# Tuning a minibinder against ribosomal protein bS16

The target was bS16, a protein of the bacterial small ribosomal subunit. Its binding site spanned strands, loops and a helical stretch, where many arginines and lysines lay alongside tyrosines, prolines and leucines.

Target sequence: MSVRVRLKRLGKKKSPFYRVVVANSRAPRDGKTIEEIGIYDPQQDPVLFEVKKDRVEHWISVGAELSDPIQRLLGNAGIVPKKERKSTNQGVARKDIKEKSEN

Starting minibinder: PKSFEELKKEYGSPEPVKFDKKGLEKLVEALKEKYKEIEGLEISVIEDPEDEDIDYLVDLVFDGETVIAIGEEDEDGISLYRIIEQ

The predicted pose of the binder on its target:
């Protein structure tokens, strides 16, 4: 059985608020969670991101997967190493040499 | 915005940065147009179907500094919320 740490959306439409949760990787998105370990609220100033660090470390130690946003949040908080971004199956936009406007 | 500092101020607010476009390609085009005056800005947009609760993950990179945002799409367009600050 694999588990994943991910964001669970709880806010209203156009007003996001997330709980950081551990869930079975095969559970429905609105199904049971195994544990709630934190909060992410992008509408706070400054941004609110709080997690139970010991619980995060526990779940990582037993092989839990991290969703992309969780990996970035935890990396920024110094709880996990920051990862180089790889967009192997997504779009990438760059303001690069093709759009060079010499002025 | 004319500079990355102005971009950071925009994403430093709890208010989302909104676009009336939908879909990955349209979002990328809108970001390029919006930030066209910031020379050297790198824009990366990931459509994240594995995280069922967000639609996009956006990195805006300039001179070693990064603004990261999550994107939510609805019938009106895409709203970007800051996830982390440098």
């Amino acid at each position: 059985m694999s588990v994943r740490v991910r964001l669970k959306r709880l806010g209203k439409k156009k007003s996001p608020f997330y709980r950081v949760v551990v869930a079975n990787s095969r559970a429905p998105r609105d199904g049971k969670t195994i544990e709630e370990i934190g909060i992410y609220d992008p509408q706070q100033d400054p941004v609110l991101f709080e997690v139970k660090k010991d619980r995060v470390e526990h779940w990582i130690s037993v092989g839990a997967e991290l969703s992309d946003p969780i990996q970035r949040l935890l990396g920024n908080a110094g709880i996990v190493p920051k990862k180089e971004r790889k967009s192997t199956n997504q779009g990438v936009a760059r303001k690069d040499i093709k759009e060079k406007s010499e002025n | 915005p004319k500079s990355f500092e102005e971009l950071k101020k925009e994403y430093g607010s709890p208010e989302p940065v909104k676009f009336d476009k939908k879909g990955l390609e349209k979002l990328v085009e809108a970001l390029k147009e919006k930030y066209k005056e910031i020379e050297g800005l790198e824009i990366s947009v990931i459509e994240d179907p594995e995280d069922e609760d967000i639609d996009y993950l956006v990195d805006l990179v300039f001179d070693g500094e990064t603004v990261i945002a999550i994107g939510e799409e609805d019938e009106d367009g895409i709203s970007l919320y800051r996830i982390i600050e440098q």

Every binding effect and structure described here was predicted by computation, not measured. Each mutant was built on and compared with the baseline, meaning the best design up to that point, and all mutations were in the binder.

## Y35Q/K36E/D59E

Y35Q/K36E/D59E was predicted to weaken binding. On binder strand 3, Asp59 had only grazed target Arg72 and Arg85, while the longer glutamate formed salt bridges with both. However, the binder shifted and its Asp74 lost a bridge to target Lys14. Positions 35 and 36 had no steady target contact before or after, so any cost there was probably indirect.

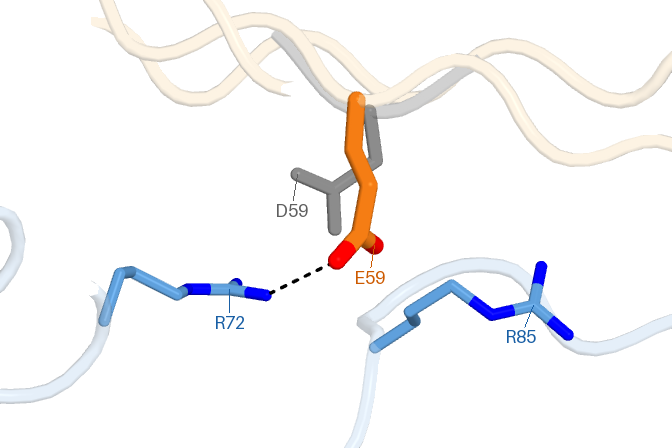
D59E beside target Arg72 and Arg85, with the old side chain gray, the new one orange and target residues blue. Here and below, any dashes link polar atoms that lie close in one sampled model; the text goes by what most predictions agree on, which may be fewer bonds.

## L41I/I43P/L57G

Predicted binding fell sharply with L41I/I43P/L57G, and the mutant could not be placed reliably on the target. Binder Ile43 had rested against target Ala93, and binder Leu57 against target Asp68 and Arg72. Both sat in strands, which proline and glycine tend to destabilize, so the sheet may have suffered.

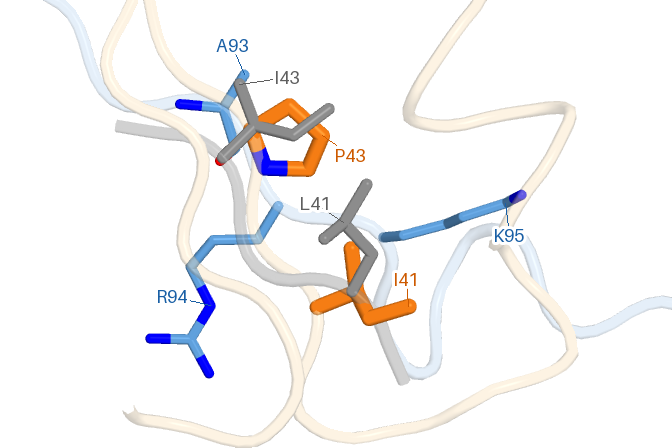
I43P and L41I overlaid on the baseline pose near target Ala93, Arg94 and Lys95.

## L41K/D59E/D74S

L41K/D59E/D74S was also predicted to weaken binding greatly, leaving no dependable pose. Serine removed the charge that binder Asp74 had paired with target Lys14, while binder loop residue Leu41 had no steady contact to lose. D59E had appeared in another losing mutant, but never alone.

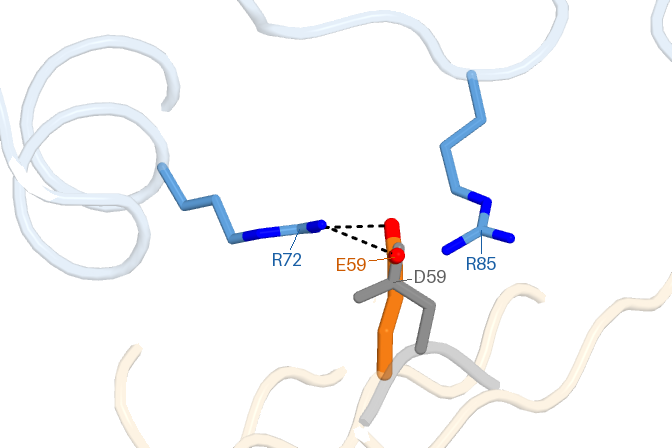
D59E with target Arg72 and Arg85.

## I43V/Y81I/I83L

I43V/Y81I/I83L left predicted binding about the same and was not kept. On binder strand 5, Ile81 still lay against target Pro16 and Pro42 but lacked tyrosine's hydrogen bond to the Lys14 backbone. Binder Leu83 added target Tyr40 to the existing Leu73 contact, and the Val43 backbone bonded to target Asn89 and Gln90. Losses in the shifted pose, including the binder's Asp74 salt bridge, may have offset these gains.

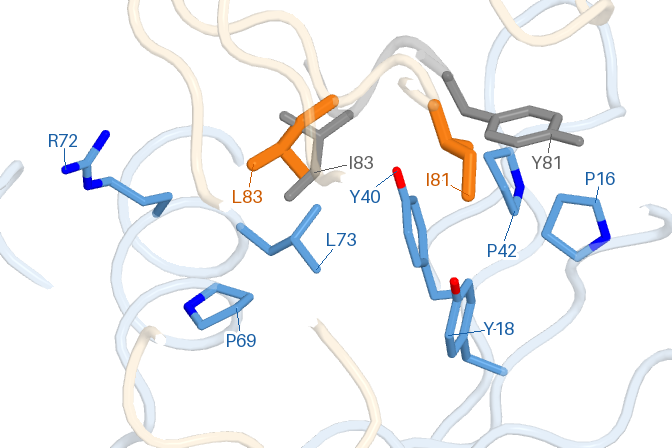
Y81I and I83L among target Pro16, Tyr40, Pro42 and Leu73.

## P1M/I46D/E72Q

P1M/I46D/E72Q brought a large predicted loss of binding, with the binder's position unresolved. Its Glu72, on strand 4, had formed a salt bridge with target Arg9 and a hydrogen bond with Tyr18, and glutamine could not supply that charge. Binder Ile46 had leaned on target Arg85, and aspartate is a poorer strand former. Either seemed a likelier cause than the change at the noncontacting N terminus.

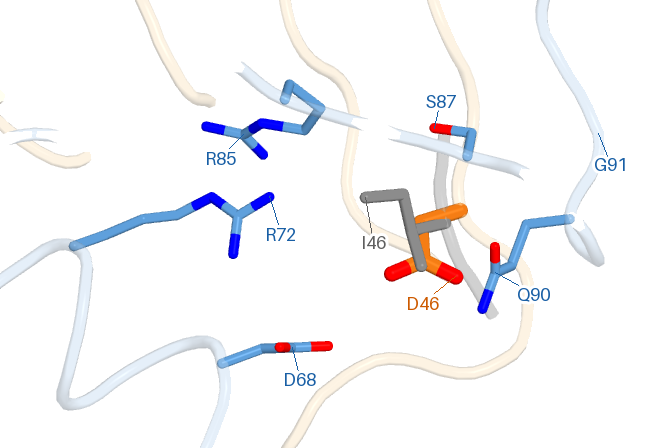
I46D superimposed on the baseline pose near target Asp68, Arg72 and Arg85.

## P14F/L41W/E85Y

P14F/L41W/E85Y made no appreciable difference to predicted binding, so the baseline stayed. Binder Phe14 touched target Gln43 and Asp45 as proline had, and position 85 still only brushed target Asn76. Binder Trp41 gained contacts with target Glu99, Lys100 and Ser101, near the chain's end, where flexibility may have made them worth little.

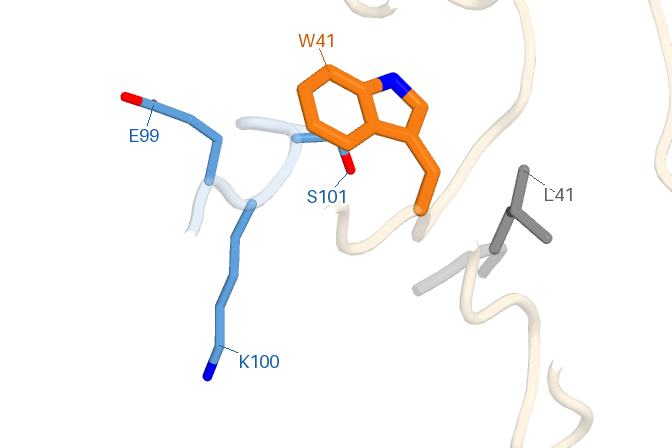
L41W with target Glu99, Lys100 and Ser101.

## I68F/D74S/D76T

I68F/D74S/D76T was predicted to weaken binding severely, and no trustworthy complex emerged. Binder Asp74 and Asp76 had both paired with target Lys14, so neutralizing them together probably removed an electrostatic anchor. Phenylalanine may also have been too bulky where binder Ile68 had met target Arg72.

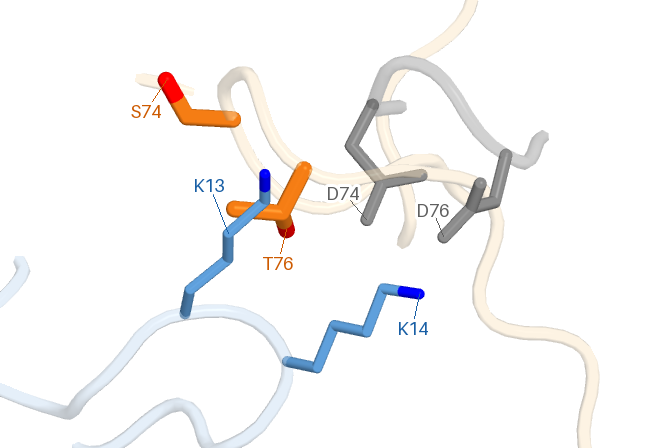
D74S and D76T laid onto the baseline pose beside target Lys13 and Lys14.

## Y35F/L57F/I83F

With Y35F/L57F/I83F, predicted binding was far weaker and the pose uncertain. Binder Leu57 and Ile83 had faced the target's helical stretch, the former at Asp68 and Arg72, the latter at Leu73. Rigid aromatic rings may have crowded this surface. Binder Tyr35 had made no steady contact.

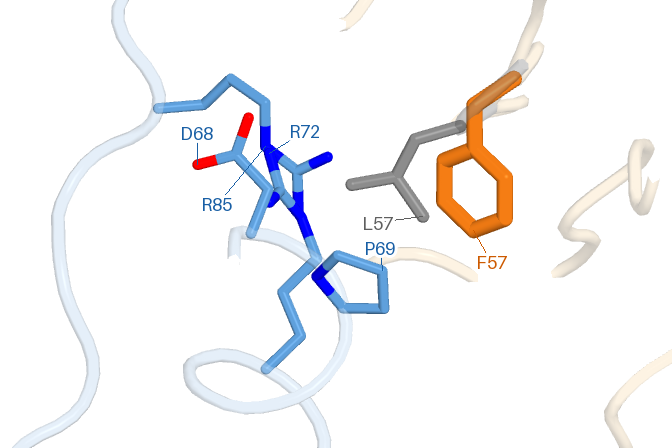
L57F overlaid on the baseline pose near target Asp68, Pro69 and Arg72.

## D53G/I68V/E85Q

D53G/I68V/E85Q was predicted to strengthen binding greatly and became the baseline. The mutated residues gained little themselves: Gly53 gave up most of aspartate's packing against target Arg9, Val68 retained target Arg72, and Gln85 skimmed target Val47 and Asn76.

The gains came elsewhere as the pose moved. Binder Asp48 formed a salt bridge with target Arg29, the binder's Pro49 backbone hydrogen-bonded to that same arginine, and binder Ile46 reached target Asp68. Glycine may have let the acidic loop settle against this basic surface, although its effect was not isolated.

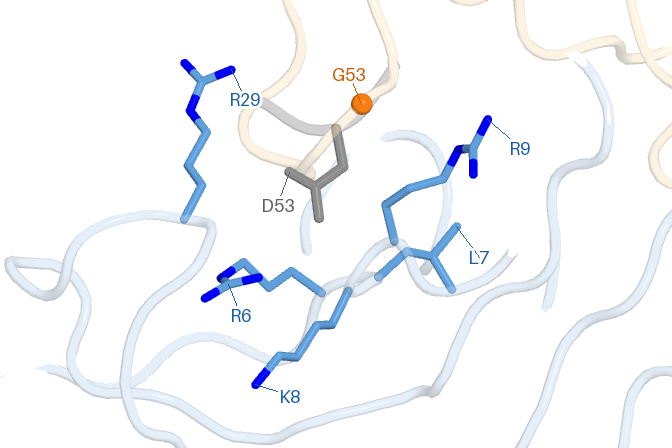
D53G near target Leu7, Arg9 and Arg29.

## E50W/Y81L/R82W

E50W/Y81L/R82W was predicted to weaken binding substantially. Binder Trp50 spread over target Arg4 and Glu65 through Ser67 but sacrificed the Arg4 salt bridge. Binder Leu81 lost the hydrogen bond to target Lys14, while Trp82 kept only its backbone bond to target Tyr40, dropping Gln44, Asp45 and Val47. The binder's newly gained bonds to target Arg29 also disappeared, and the added bulk apparently could not compensate.

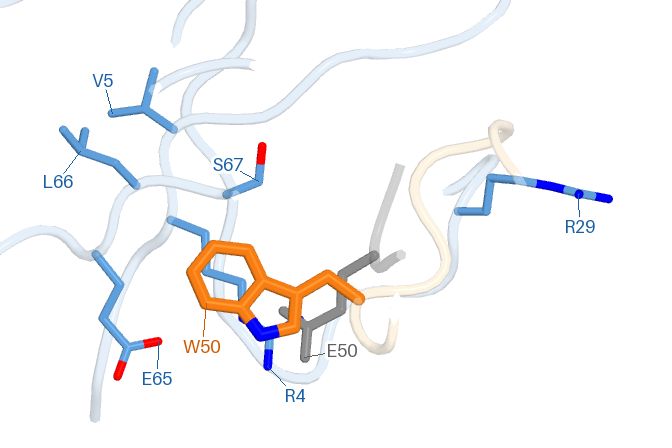
E50W beside target Arg4, Glu65, Leu66 and Ser67.

## V28I/I83L

V28I/I83L strengthened predicted binding and was carried forward. Where binder Ile83 had touched only target Leu73, leucine also reached Tyr40, Pro69 and Arg72, suggesting that its branching suited this pocket better. Ile28, in binder helix 2, picked up target Gly91. I83L had earlier appeared in a neutral mutant, so any benefit from it may have depended on context.

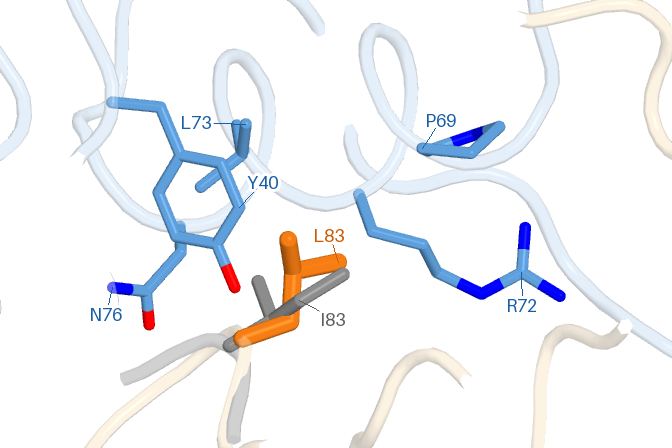
I83L among target Tyr40, Pro69, Arg72 and Leu73.

## D48L/R82K/L83A

For D48L/R82K/L83A, the prediction was much weaker binding. Binder position 48 traded its salt bridge with target Arg29 for contact with Asp68 and Pro69. Binder Lys82 retained only the backbone bond to target Tyr40, and Ala83 hardly reached the pocket that leucine had occupied. The resulting gap probably contributed.

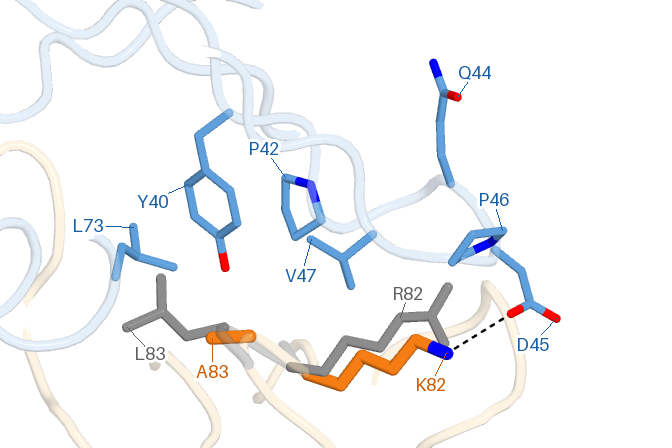
R82K and L83A near target Tyr40, Asp45, Val47 and Leu73.

## E52Q/L83A/Q85I

E52Q/L83A/Q85I was predicted to weaken binding. In the binder loop, Glu52 had hydrogen-bonded to the backbones of target Leu7 and Arg9 amid several basic side chains. Neutral glutamine moved to target Arg6 and Ser67, suggesting that the charge had helped seat the loop. Binder Ala83 kept only target Tyr40, and Ile85 lost glutamine's hydrogen bond to the target's Val47 backbone.

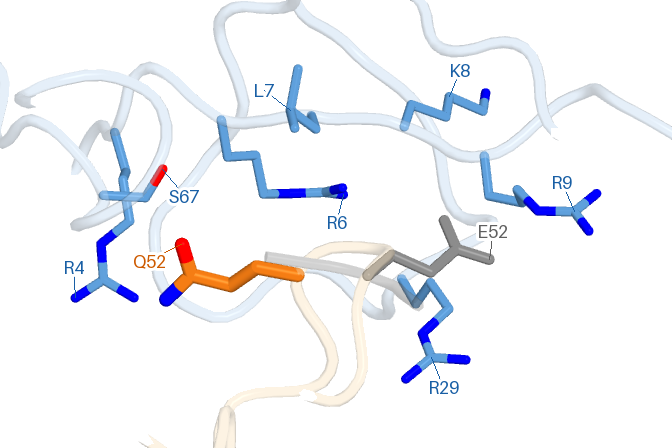
E52Q with target Arg6, Leu7, Arg9 and Ser67.

## I46Y/D74W/R82L

With I46Y/D74W/R82L, predicted binding strengthened, and this mutant became the baseline. Binder Trp74 exchanged a salt bridge for packing against target Lys13 and Lys14, whose long side chains can lie along an aromatic ring. Binder Leu82 lost the bridge to target Asp45 but preserved the Val47 contact and the backbone bond to Tyr40. Binder Tyr46 left target Asp68 and merely grazed Arg72. Since binder Asp48 also lost its salt bridge, the contacts did not fully explain the gain.

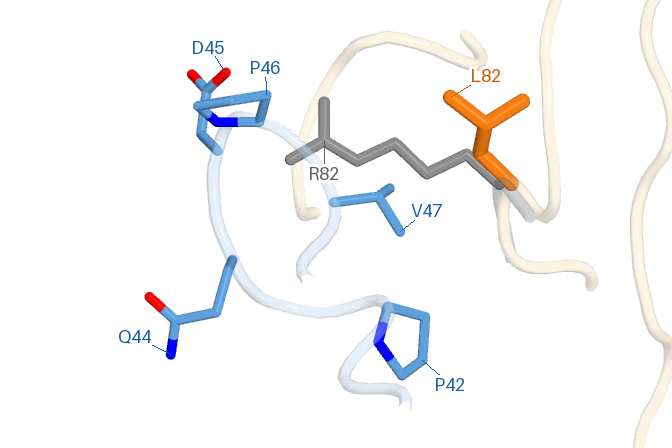
R82L beside target Gln44, Asp45 and Val47.

## G53D/L57F/Y81D

G53D/L57F/Y81D was predicted to weaken binding drastically, with no credible placement. Binder Tyr81 had covered target Pro16 and Pro42, a nonpolar patch likely to suit aspartate poorly. The mutant also removed binder Gly53, whose backbone had bonded to target Tyr18, and repeated the possibly bulky L57F, so the cause could not be singled out.

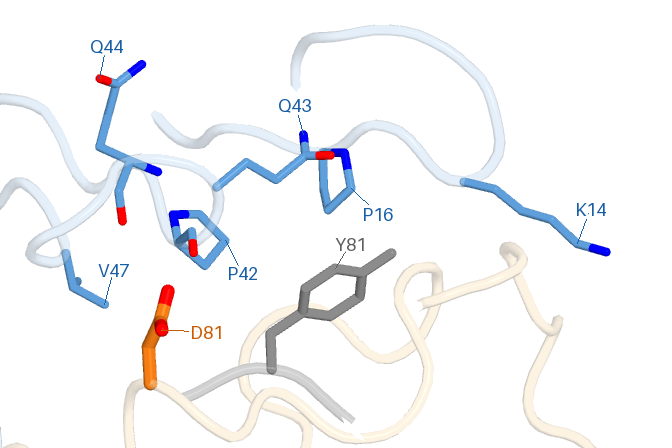
Y81D laid onto the baseline pose near target Lys14, Pro16 and Pro42.

## E42Y/D63Y

E42Y/D63Y lowered predicted binding steeply and left the complex unresolved. Neither binder Glu42, on strand 2, nor Asp63, in a loop, had steadily touched the target, so contacts offered no explanation. Reduced negative charge or a disturbed fold may have been responsible.

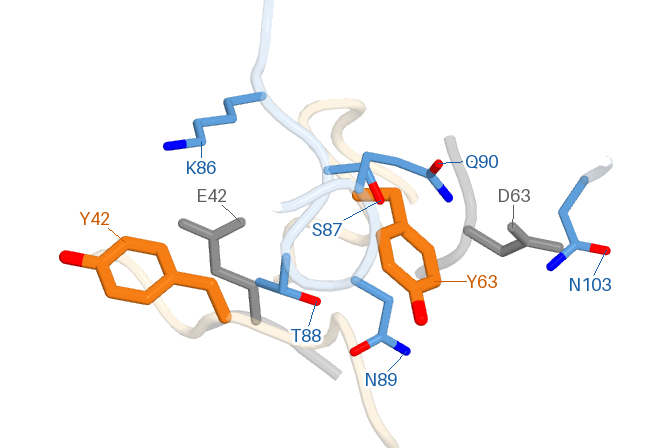
E42Y and D63Y superimposed on the baseline pose with target Lys86 through Gln90 and Asn103.

## The resulting design

The best design carried V28I/I46Y/D53G/I68V/D74W/R82L/I83L/E85Q. It was predicted to bind far more strongly than the starting minibinder, with a confidently modelled interface.

Final sequence: PKSFEELKKEYGSPEPVKFDKKGLEKLIEALKEKYKEIEGLEISVYEDPEDEGIDYLVDLVFDGETVVAIGEEWEDGISLYLLIQQ

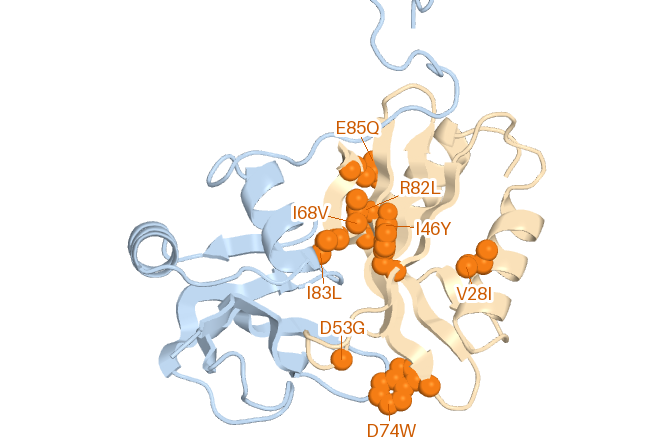
The final complex, with the target pale blue, the binder pale orange and the mutated side chains as orange spheres.

## What bS16 wants from a binder

The predictions favored an acidic loop against the target's basic surface: binder Glu50 paired with target Arg4, Asp51 and Glu52 bonded to the target's Leu7 backbone, and glycine followed at 53. Further binder acids at 55, 59, 72 and 76 met target Arg29, Arg72, Arg9 and Lys14, respectively.

Along the binder's sheet, they favored moderately sized aliphatic residues at 57, 68 and 83, with Leu83 between target Tyr40 and Leu73. Tyrosine at 81 covered two target prolines while supplying a hydrogen bond. Positions 74 and 82 did not need a charge, accepting tryptophan and leucine.

Most mutations were tested only in combination, but the predictions argued against strand-breaking residues, phenylalanine facing the target's helical stretch, alanine at 83, aspartate at 81, and neutralizing the acidic loop or both partners of target Lys14.